Biochemist: The target is the FKBP-type PPIase domain of trigger factor from Chlorobium phaeobacteroides. Its site combines strands, helical turns and loops, and the binder is an antibody Fv.

Target: TDTVIGDVEKLDAAGEPEEGGKTENHHFNLEYLPEDNPFRISLEGAKAGETVNVATTQKDPNTPVVSYRITVKEVKRLELP

Starting Fv: VH: QVQLQESGPGLVKPSETLSLTCTVSGFSDTLQIIHWVRQAPGKGLEWLGVILKNGKTYYNTPFTSRLTISVDTSKNQFSLKLSSVTAADTAVYYCARRKDLSLDHWGQGTLVTVSS VL: EIVLTQSPDFQSVTPKEKVTITCRASQSVFDNLHWYQQKPDQSPKLLIKHASVLASGIPSRFSGSGSGTDFTLTINSLEAEDAATYYCQQSFLMPFTFGQGTKLEIK

Structure prediction before any mutation:
Amino acid sequence: TDTVIGDVEKLDAAGEPEEGGKTENHHFNLEYLPEDNPFRISLEGAKAGETVNVATTQKDPNTPVVSYRITVKEVKRLELP
Amino acid sequence: QVQLQESGPGLVKPSETLSLTCTVSGFSDTLQIIHWVRQAPGKGLEWLGVILKNGKTYYNTPFTSRLTISVDTSKNQFSLKLSSVTAADTAVYYCARRKDLSLDHWGQGTLVTVSS
Amino acid sequence: EIVLTQSPDFQSVTPKEKVTITCRASQSVFDNLHWYQQKPDQSPKLLIKHASVLASGIPSRFSGSGSGTDFTLTINSLEAEDAATYYCQQSFLMPFTFGQGTKLEIK
């Protein structure tokens, strides 16, 4: 299972990065994300250099979905003994 | 009506295995994602582990060597076994259903006391 | 492991006042932060899911806000029945973790 490293930006309703909503070099160890986690679903198979959009699960019909843009910088495969 | 109900012996001797069952009913889906959580008397909630729909399990780090979570799909029953118990394992044990990454239904809890 | 730290640990509150409880995560959980209420001798009950969405049947005086690492549960006009212990819980990363709890009592 891969570890994806990337910059994560929270997006506003217009699809633009929110001020102060950026996290650089976030490590996503996909094995430990729940299988129904939108980040895991969107990042499986991602490659360095890709930009991936992740929308959180629709919580109810009247609640806006929160979106994130992830710029994938590195994908690591951890080899264990 | 949705129900989760824990059951098992209330008293377990030190060094033995604590064994609990969670019976799940009232959900329209046949297969559920069930988490186990415990709470020592007067203390906070401690996540123990989960069994996924495909049978894969994840355990909280302190319990990886002692905890087994399983399911009997024919009986719609989930089981927790915790081996080599000590007094520190005295707690109320809960099973809870995960939906949309939250624990939206909990059983009533069952107290297990570890004592000689 | 993601550590959740709640504040305060305990608060004695007058009915009808506004109560604010905070939860700080040791790393971003995005919106995967949920709040539970536990009354004495009862099971936990889901109040708020995904930081800000009221669970079914929960009174509108409860609200939640925040994202990332800093989250707040607010009770806008405290009722006597709200005396309970409140826990935040993250579901972004396994193992799932809970805050240490915030106990509210009525003055």

How do they meet?

Structural biologist: All structures and outcomes here are computed, not measured. H: and L: mark heavy- and light-chain residues, numbered sequentially along each chain; unprefixed residues are the target's. The light chain covers a largely aromatic patch of V8, H26, F28, F39 and Y68, while the heavy chain faces acidic E31, E35 and D36. Each design is compared with the baseline, the best so far.

Biochemist: What comes of H:I33T in CDR-H1 with L:D31L in CDR-L1?

Structural biologist: The design ranks higher and becomes the baseline. L:D31 lies against T56 and forms a salt bridge with K59; leucine trades these for a nonpolar contact with V66. The contacts of L:V53 with K59 and L:M94 with P34 also go. Either residue at H:33 only grazes E35. Leucine plausibly suits its valine neighbor, but neither substitution can be credited alone.

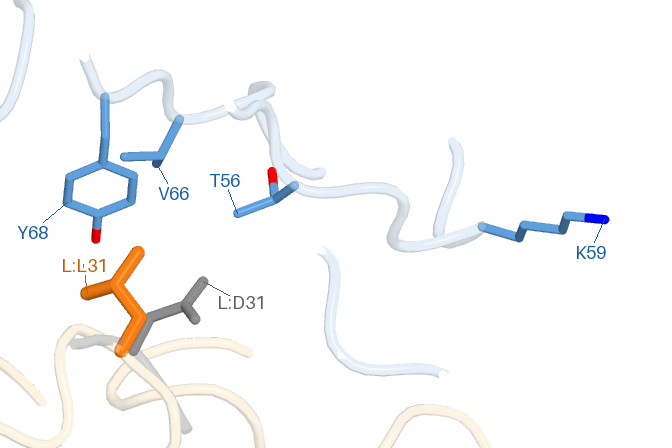
L:D31L near T56, K59, V66 and Y68, with the old side chain gray, the new one orange and target residues blue. Throughout, dashed lines are the polar contacts of just the one model drawn; some don't hold up in repeat predictions, and the text doesn't count them.

Biochemist: And H:Y58E in CDR-H2?

Structural biologist: It ranks lower. Tyrosine hydrogen-bonds to the E31 backbone and rests against Y32, whereas glutamate makes no lasting contact. H:K56 loses its salt bridge to E31, and L:M94 shifts its packing from Y32 to P34. A carboxylate is probably unwelcome beside E31.

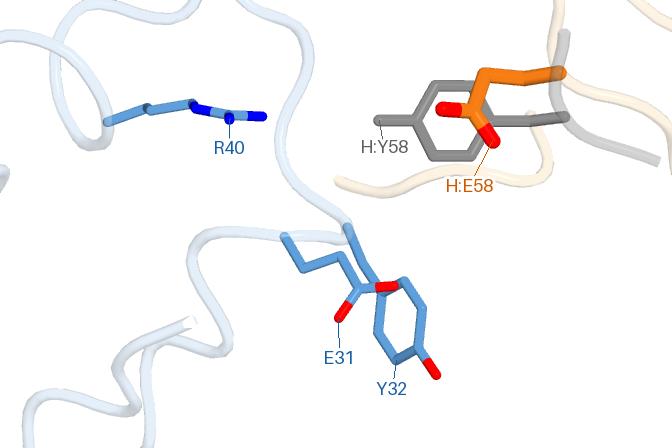
H:Y58E with E31, Y32 and R40.

Biochemist: What about H:N54S, in the same loop?

Structural biologist: That ranks higher and is carried forward. Neither side chain contacts the target consistently. L:M94 regains P34, but it does so with H:Y58E too, so the contacts don't explain the gain.

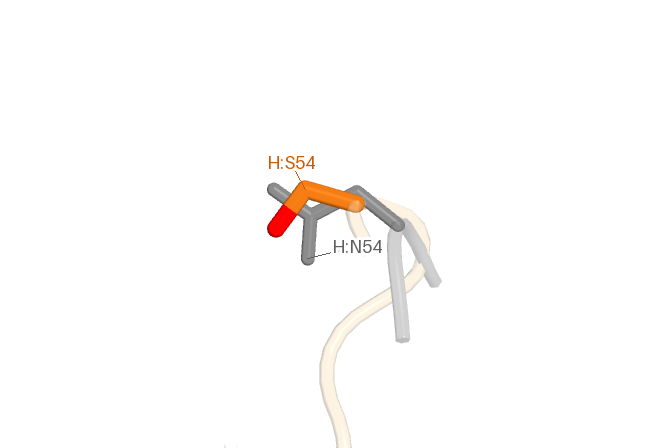
Close-up of H:N54S.

Biochemist: How does L:F92I in CDR-L3 fare?

Structural biologist: It ranks far lower. L:F92 nestles among F28, L33 and F39, with a backbone hydrogen bond to N37. With isoleucine, the Fv cannot be placed reliably. The smaller, branched side chain presumably fails to fill the ring's space.

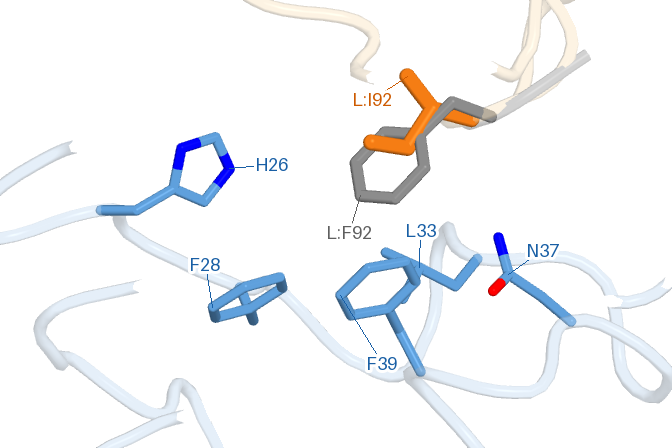
L:F92I laid onto the baseline pose, with F28, L33, N37 and F39.

Biochemist: And next door, L:S91W?

Structural biologist: Far lower in the ranking. Serine only brushes P34, and tryptophan yields no dependable model of the complex. There may be too little room for an indole.

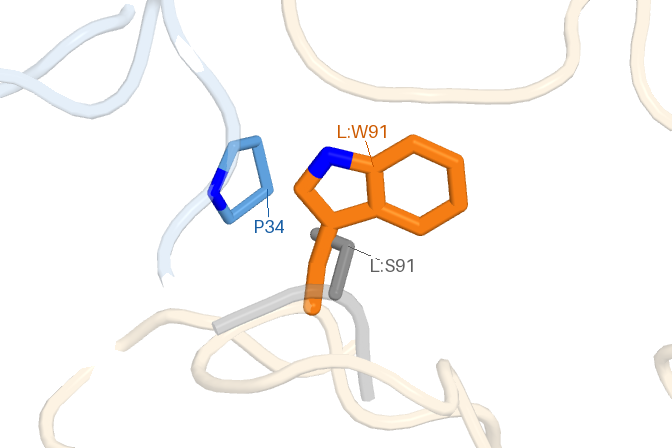
L:S91W laid onto the baseline pose, beside P34.

Biochemist: Suppose L:F30Y in CDR-L1 is paired with L:F96H in CDR-L3?

Structural biologist: The pair ranks far lower. L:F30 sits against V8, H26, F28, F39 and Y68, and L:F96 against P34; the variant's placement is uncertain. Both substitutions add polar groups that could be costly to bury, though their effects can't be separated.

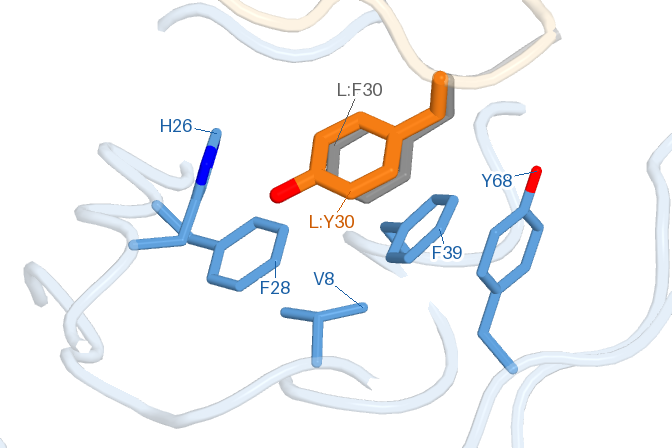
L:F30Y on the baseline pose, with V8, H26, F28, F39 and Y68.

Biochemist: What about L:F30G with the framework substitution L:K49F?

Structural biologist: This design ranks far lower, with no trustworthy binding mode. Glycine removes the ring covering the aromatic patch, whereas L:K49 has no regular target contact to lose. That points to L:F30G, without excluding a framework effect.

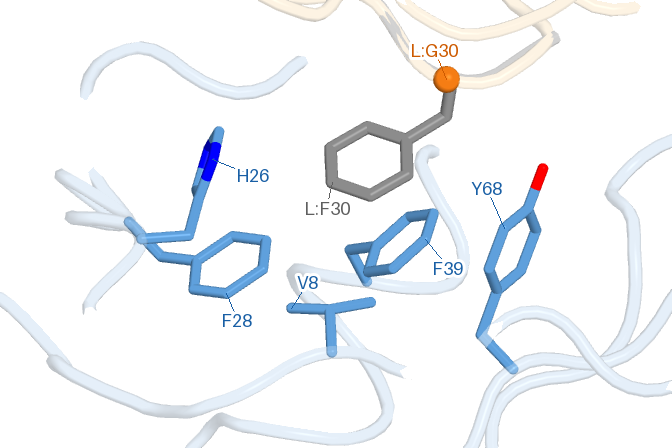
L:F30G on the baseline pose, facing V8, H26, F28, F39 and Y68.

Biochemist: And L:F30G with L:F92L?

Structural biologist: Together they rank far lower. Both rings that meet F28 and F39 are gone, and the Fv's position is unresolved. Leucine is still hydrophobic, but the pair probably leaves too much of the patch uncovered.

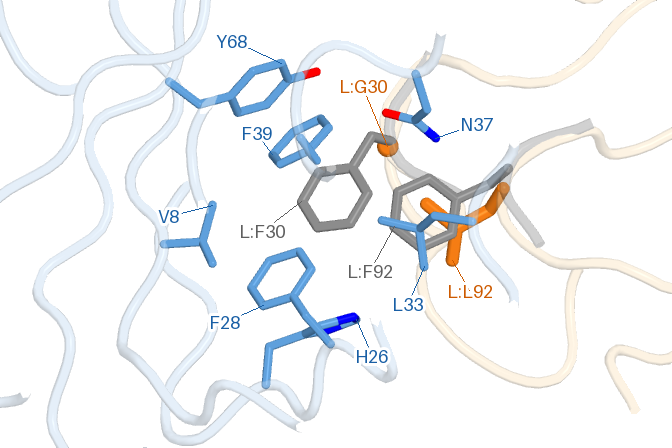
L:F30G and L:F92L on the baseline pose, with F28, L33, F39 and Y68.

Biochemist: What does H:L52R do in CDR-H2?

Structural biologist: It ranks far lower. Arginine keeps leucine's contact with E35 and adds a salt bridge there, but E31 loses both its salt bridge with H:K56 and its hydrogen bond from H:Y58. Accommodating the longer side chain may disturb the loop, costing more than the new charge pair returns.

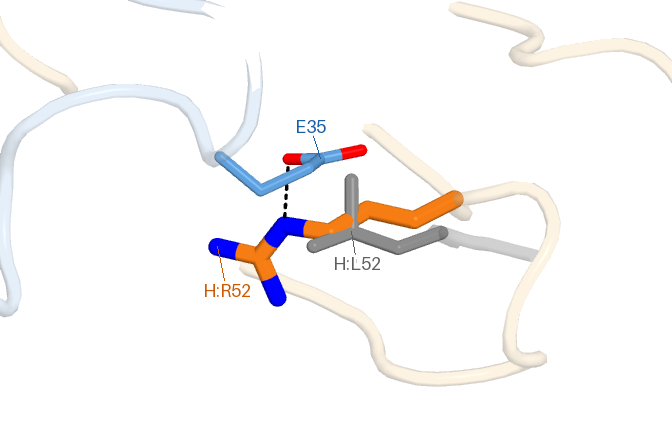
H:L52R beside E35.

Biochemist: How about H:D100S in CDR-H3 with L:M94Y in CDR-L3?

Structural biologist: They rank about level with the baseline, which stays. Serine gives up aspartate's glancing contacts with T57 and K59. Tyrosine preserves methionine's backbone-to-backbone hydrogen bond with Y32 and its P34 contact, and adds packing against Y32 and L33. The extra contacts bring no net gain in this pairing.

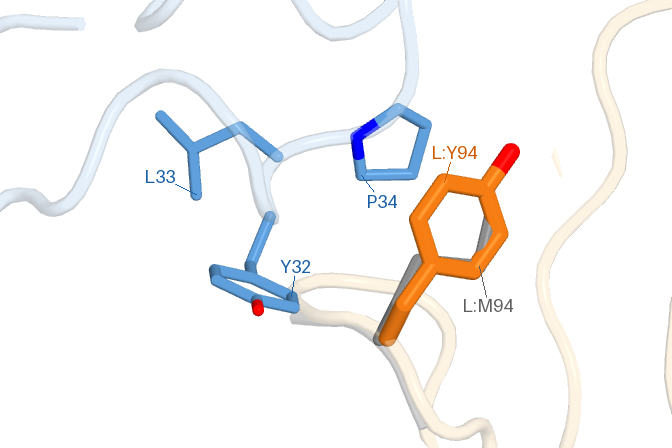
L:M94Y with Y32, L33 and P34.

Biochemist: Where do L:L31R and L:F92I land together?

Structural biologist: They rank far lower, without a reliable complex. The leucine against V66 becomes charged, and the ring among F28, L33 and F39 is lost. L:F92I already ranks far lower alone, so this says little about arginine.

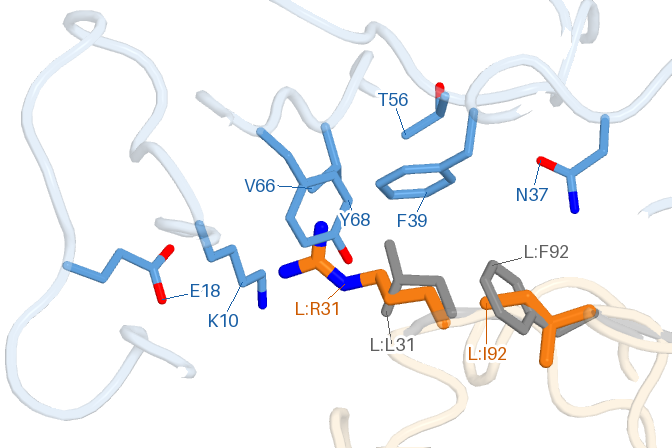
L:L31R and L:F92I on the baseline pose, with K10, N37, F39, V66 and Y68.

Biochemist: And H:R98E in CDR-H3 with L:A55V in CDR-L2?

Structural biologist: That combination ranks far lower. H:R98 forms salt bridges with E35 and D36, while L:A55 has no stable target partner. The variant has no convincing placement, and I suspect the charge reversal.

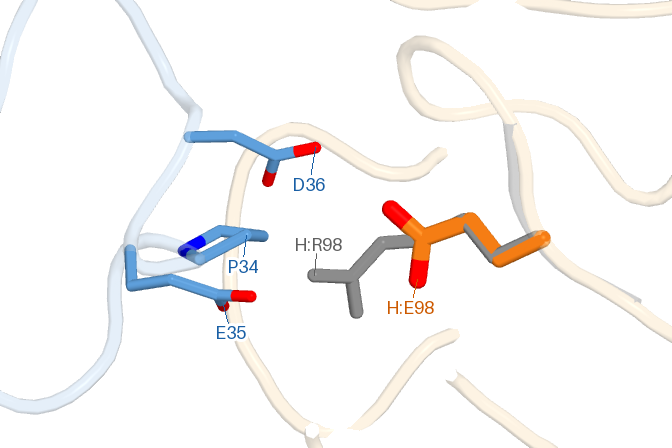
H:R98E on the baseline pose, with P34, E35 and D36.

Biochemist: What happens with L:S91R?

Structural biologist: The design ranks far lower. Serine's light touch on P34 gives way to an uncertain complex. Arginine and tryptophan differ chemically but are both large, suggesting that size is the problem.

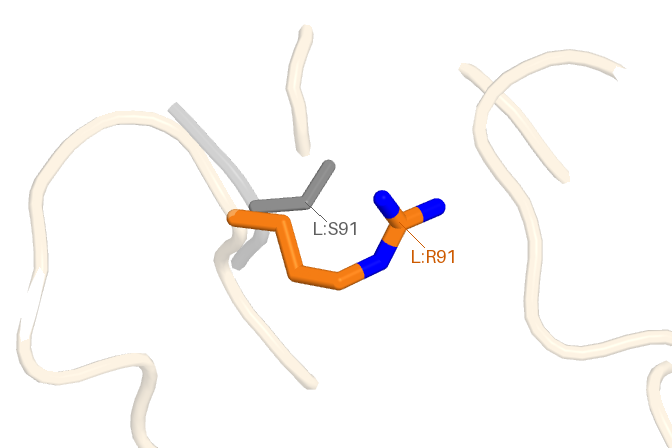
L:S91R laid onto the baseline pose.

Biochemist: And H:R98E by itself?

Structural biologist: Alone, it also ranks far lower and leaves the binding mode unsettled, so the drop doesn't require L:A55V. Glutamate cannot replace the salt bridges to E35 and D36, and probably repels both.

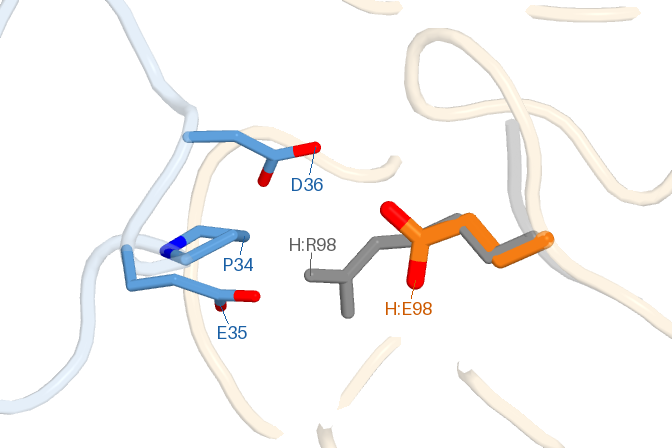
H:R98E overlaid on the baseline pose near P34, E35 and D36.

Biochemist: What of H:L52Y with H:Y58L?

Structural biologist: These rank far lower. H:Y52 still meets E35 and H:L58 still meets Y32, but leucine has no hydroxyl for the E31 backbone. The salt bridges from H:K56 to E31 and H:R98 to E35 disappear, although H:L101 gains N37. Packing apparently doesn't compensate for those polar links, whichever substitution is responsible.

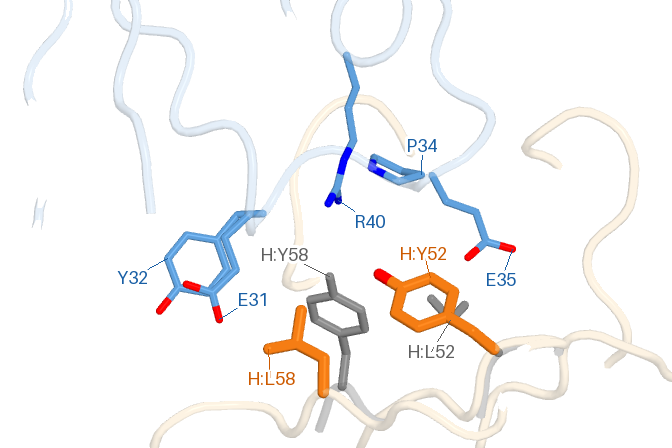
H:L52Y and H:Y58L with E31, Y32, P34, E35 and R40.

Biochemist: How does H:R98D compare?

Structural biologist: It ranks far below the baseline. Arginine's pairing with E35 and D36 is lost, and no credible arrangement emerges. The shorter acid likely meets the same repulsion as glutamate.

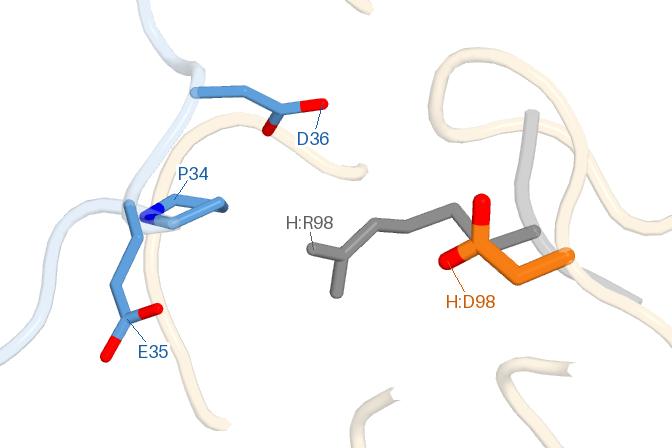
H:R98D with P34, E35 and D36.

Biochemist: And L:L93E in CDR-L3?

Structural biologist: It ranks higher and becomes the baseline. Leucine leans on Y32, while glutamate only skims Y32, L33 and P34. H:K56 gains packing against E31, but H:R98 loses its E35 salt bridge and L:M94 loses P34. This position may be exposed enough to favor a charged residue, though the contacts offer no clear explanation.

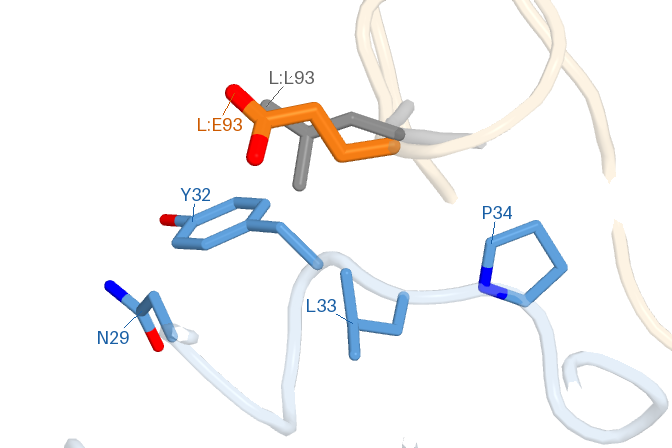
L:L93E with N29, Y32, L33 and P34.

Biochemist: Which design is best overall?

Structural biologist: The one carrying H:I33T, H:N54S, L:D31L and L:L93E. It ranks far higher than the start, and its interface is confidently predicted.

Its sequence: VH: QVQLQESGPGLVKPSETLSLTCTVSGFSDTLQTIHWVRQAPGKGLEWLGVILKSGKTYYNTPFTSRLTISVDTSKNQFSLKLSSVTAADTAVYYCARRKDLSLDHWGQGTLVTVSS VL: EIVLTQSPDFQSVTPKEKVTITCRASQSVFLNLHWYQQKPDQSPKLLIKHASVLASGIPSRFSGSGSGTDFTLTINSLEAEDAATYYCQQSFEMPFTFGQGTKLEIK

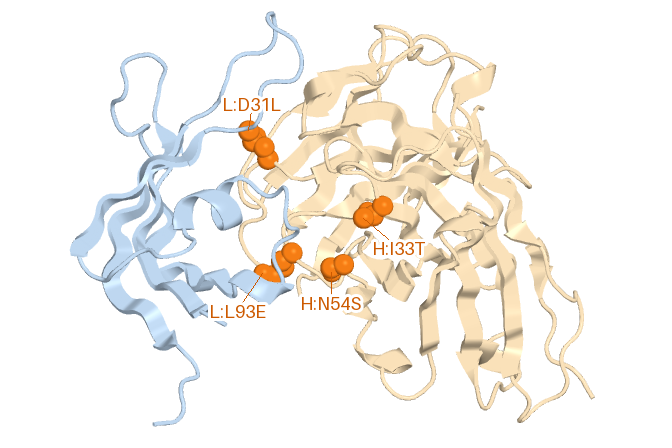
The whole final complex, with the target pale blue, the binder pale orange and side chains that differ from the start as orange spheres.

Biochemist: So what does this target want from a binder?

Structural biologist: The predictions favor phenylalanines at L:30 and L:92 over the patch around F28 and F39, though only L:92 is varied alone. Along the acidic stretch, they favor positive charges, H:R98 against D36 and H:K56 against E31, with H:Y58 hydrogen-bonding to the E31 backbone. Nonpolar L:L31 on V66 and L:F96 on P34 support these, as does the backbone bond from L:94 to Y32. Serine at H:54 and glutamate at L:93 are preferred for less evident reasons.

They disfavor acids at H:98 or H:58, bulk at L:91, shrinking the central aromatics, and CDR-H2 substitutions that give up the links to E31, even in exchange for a new salt bridge.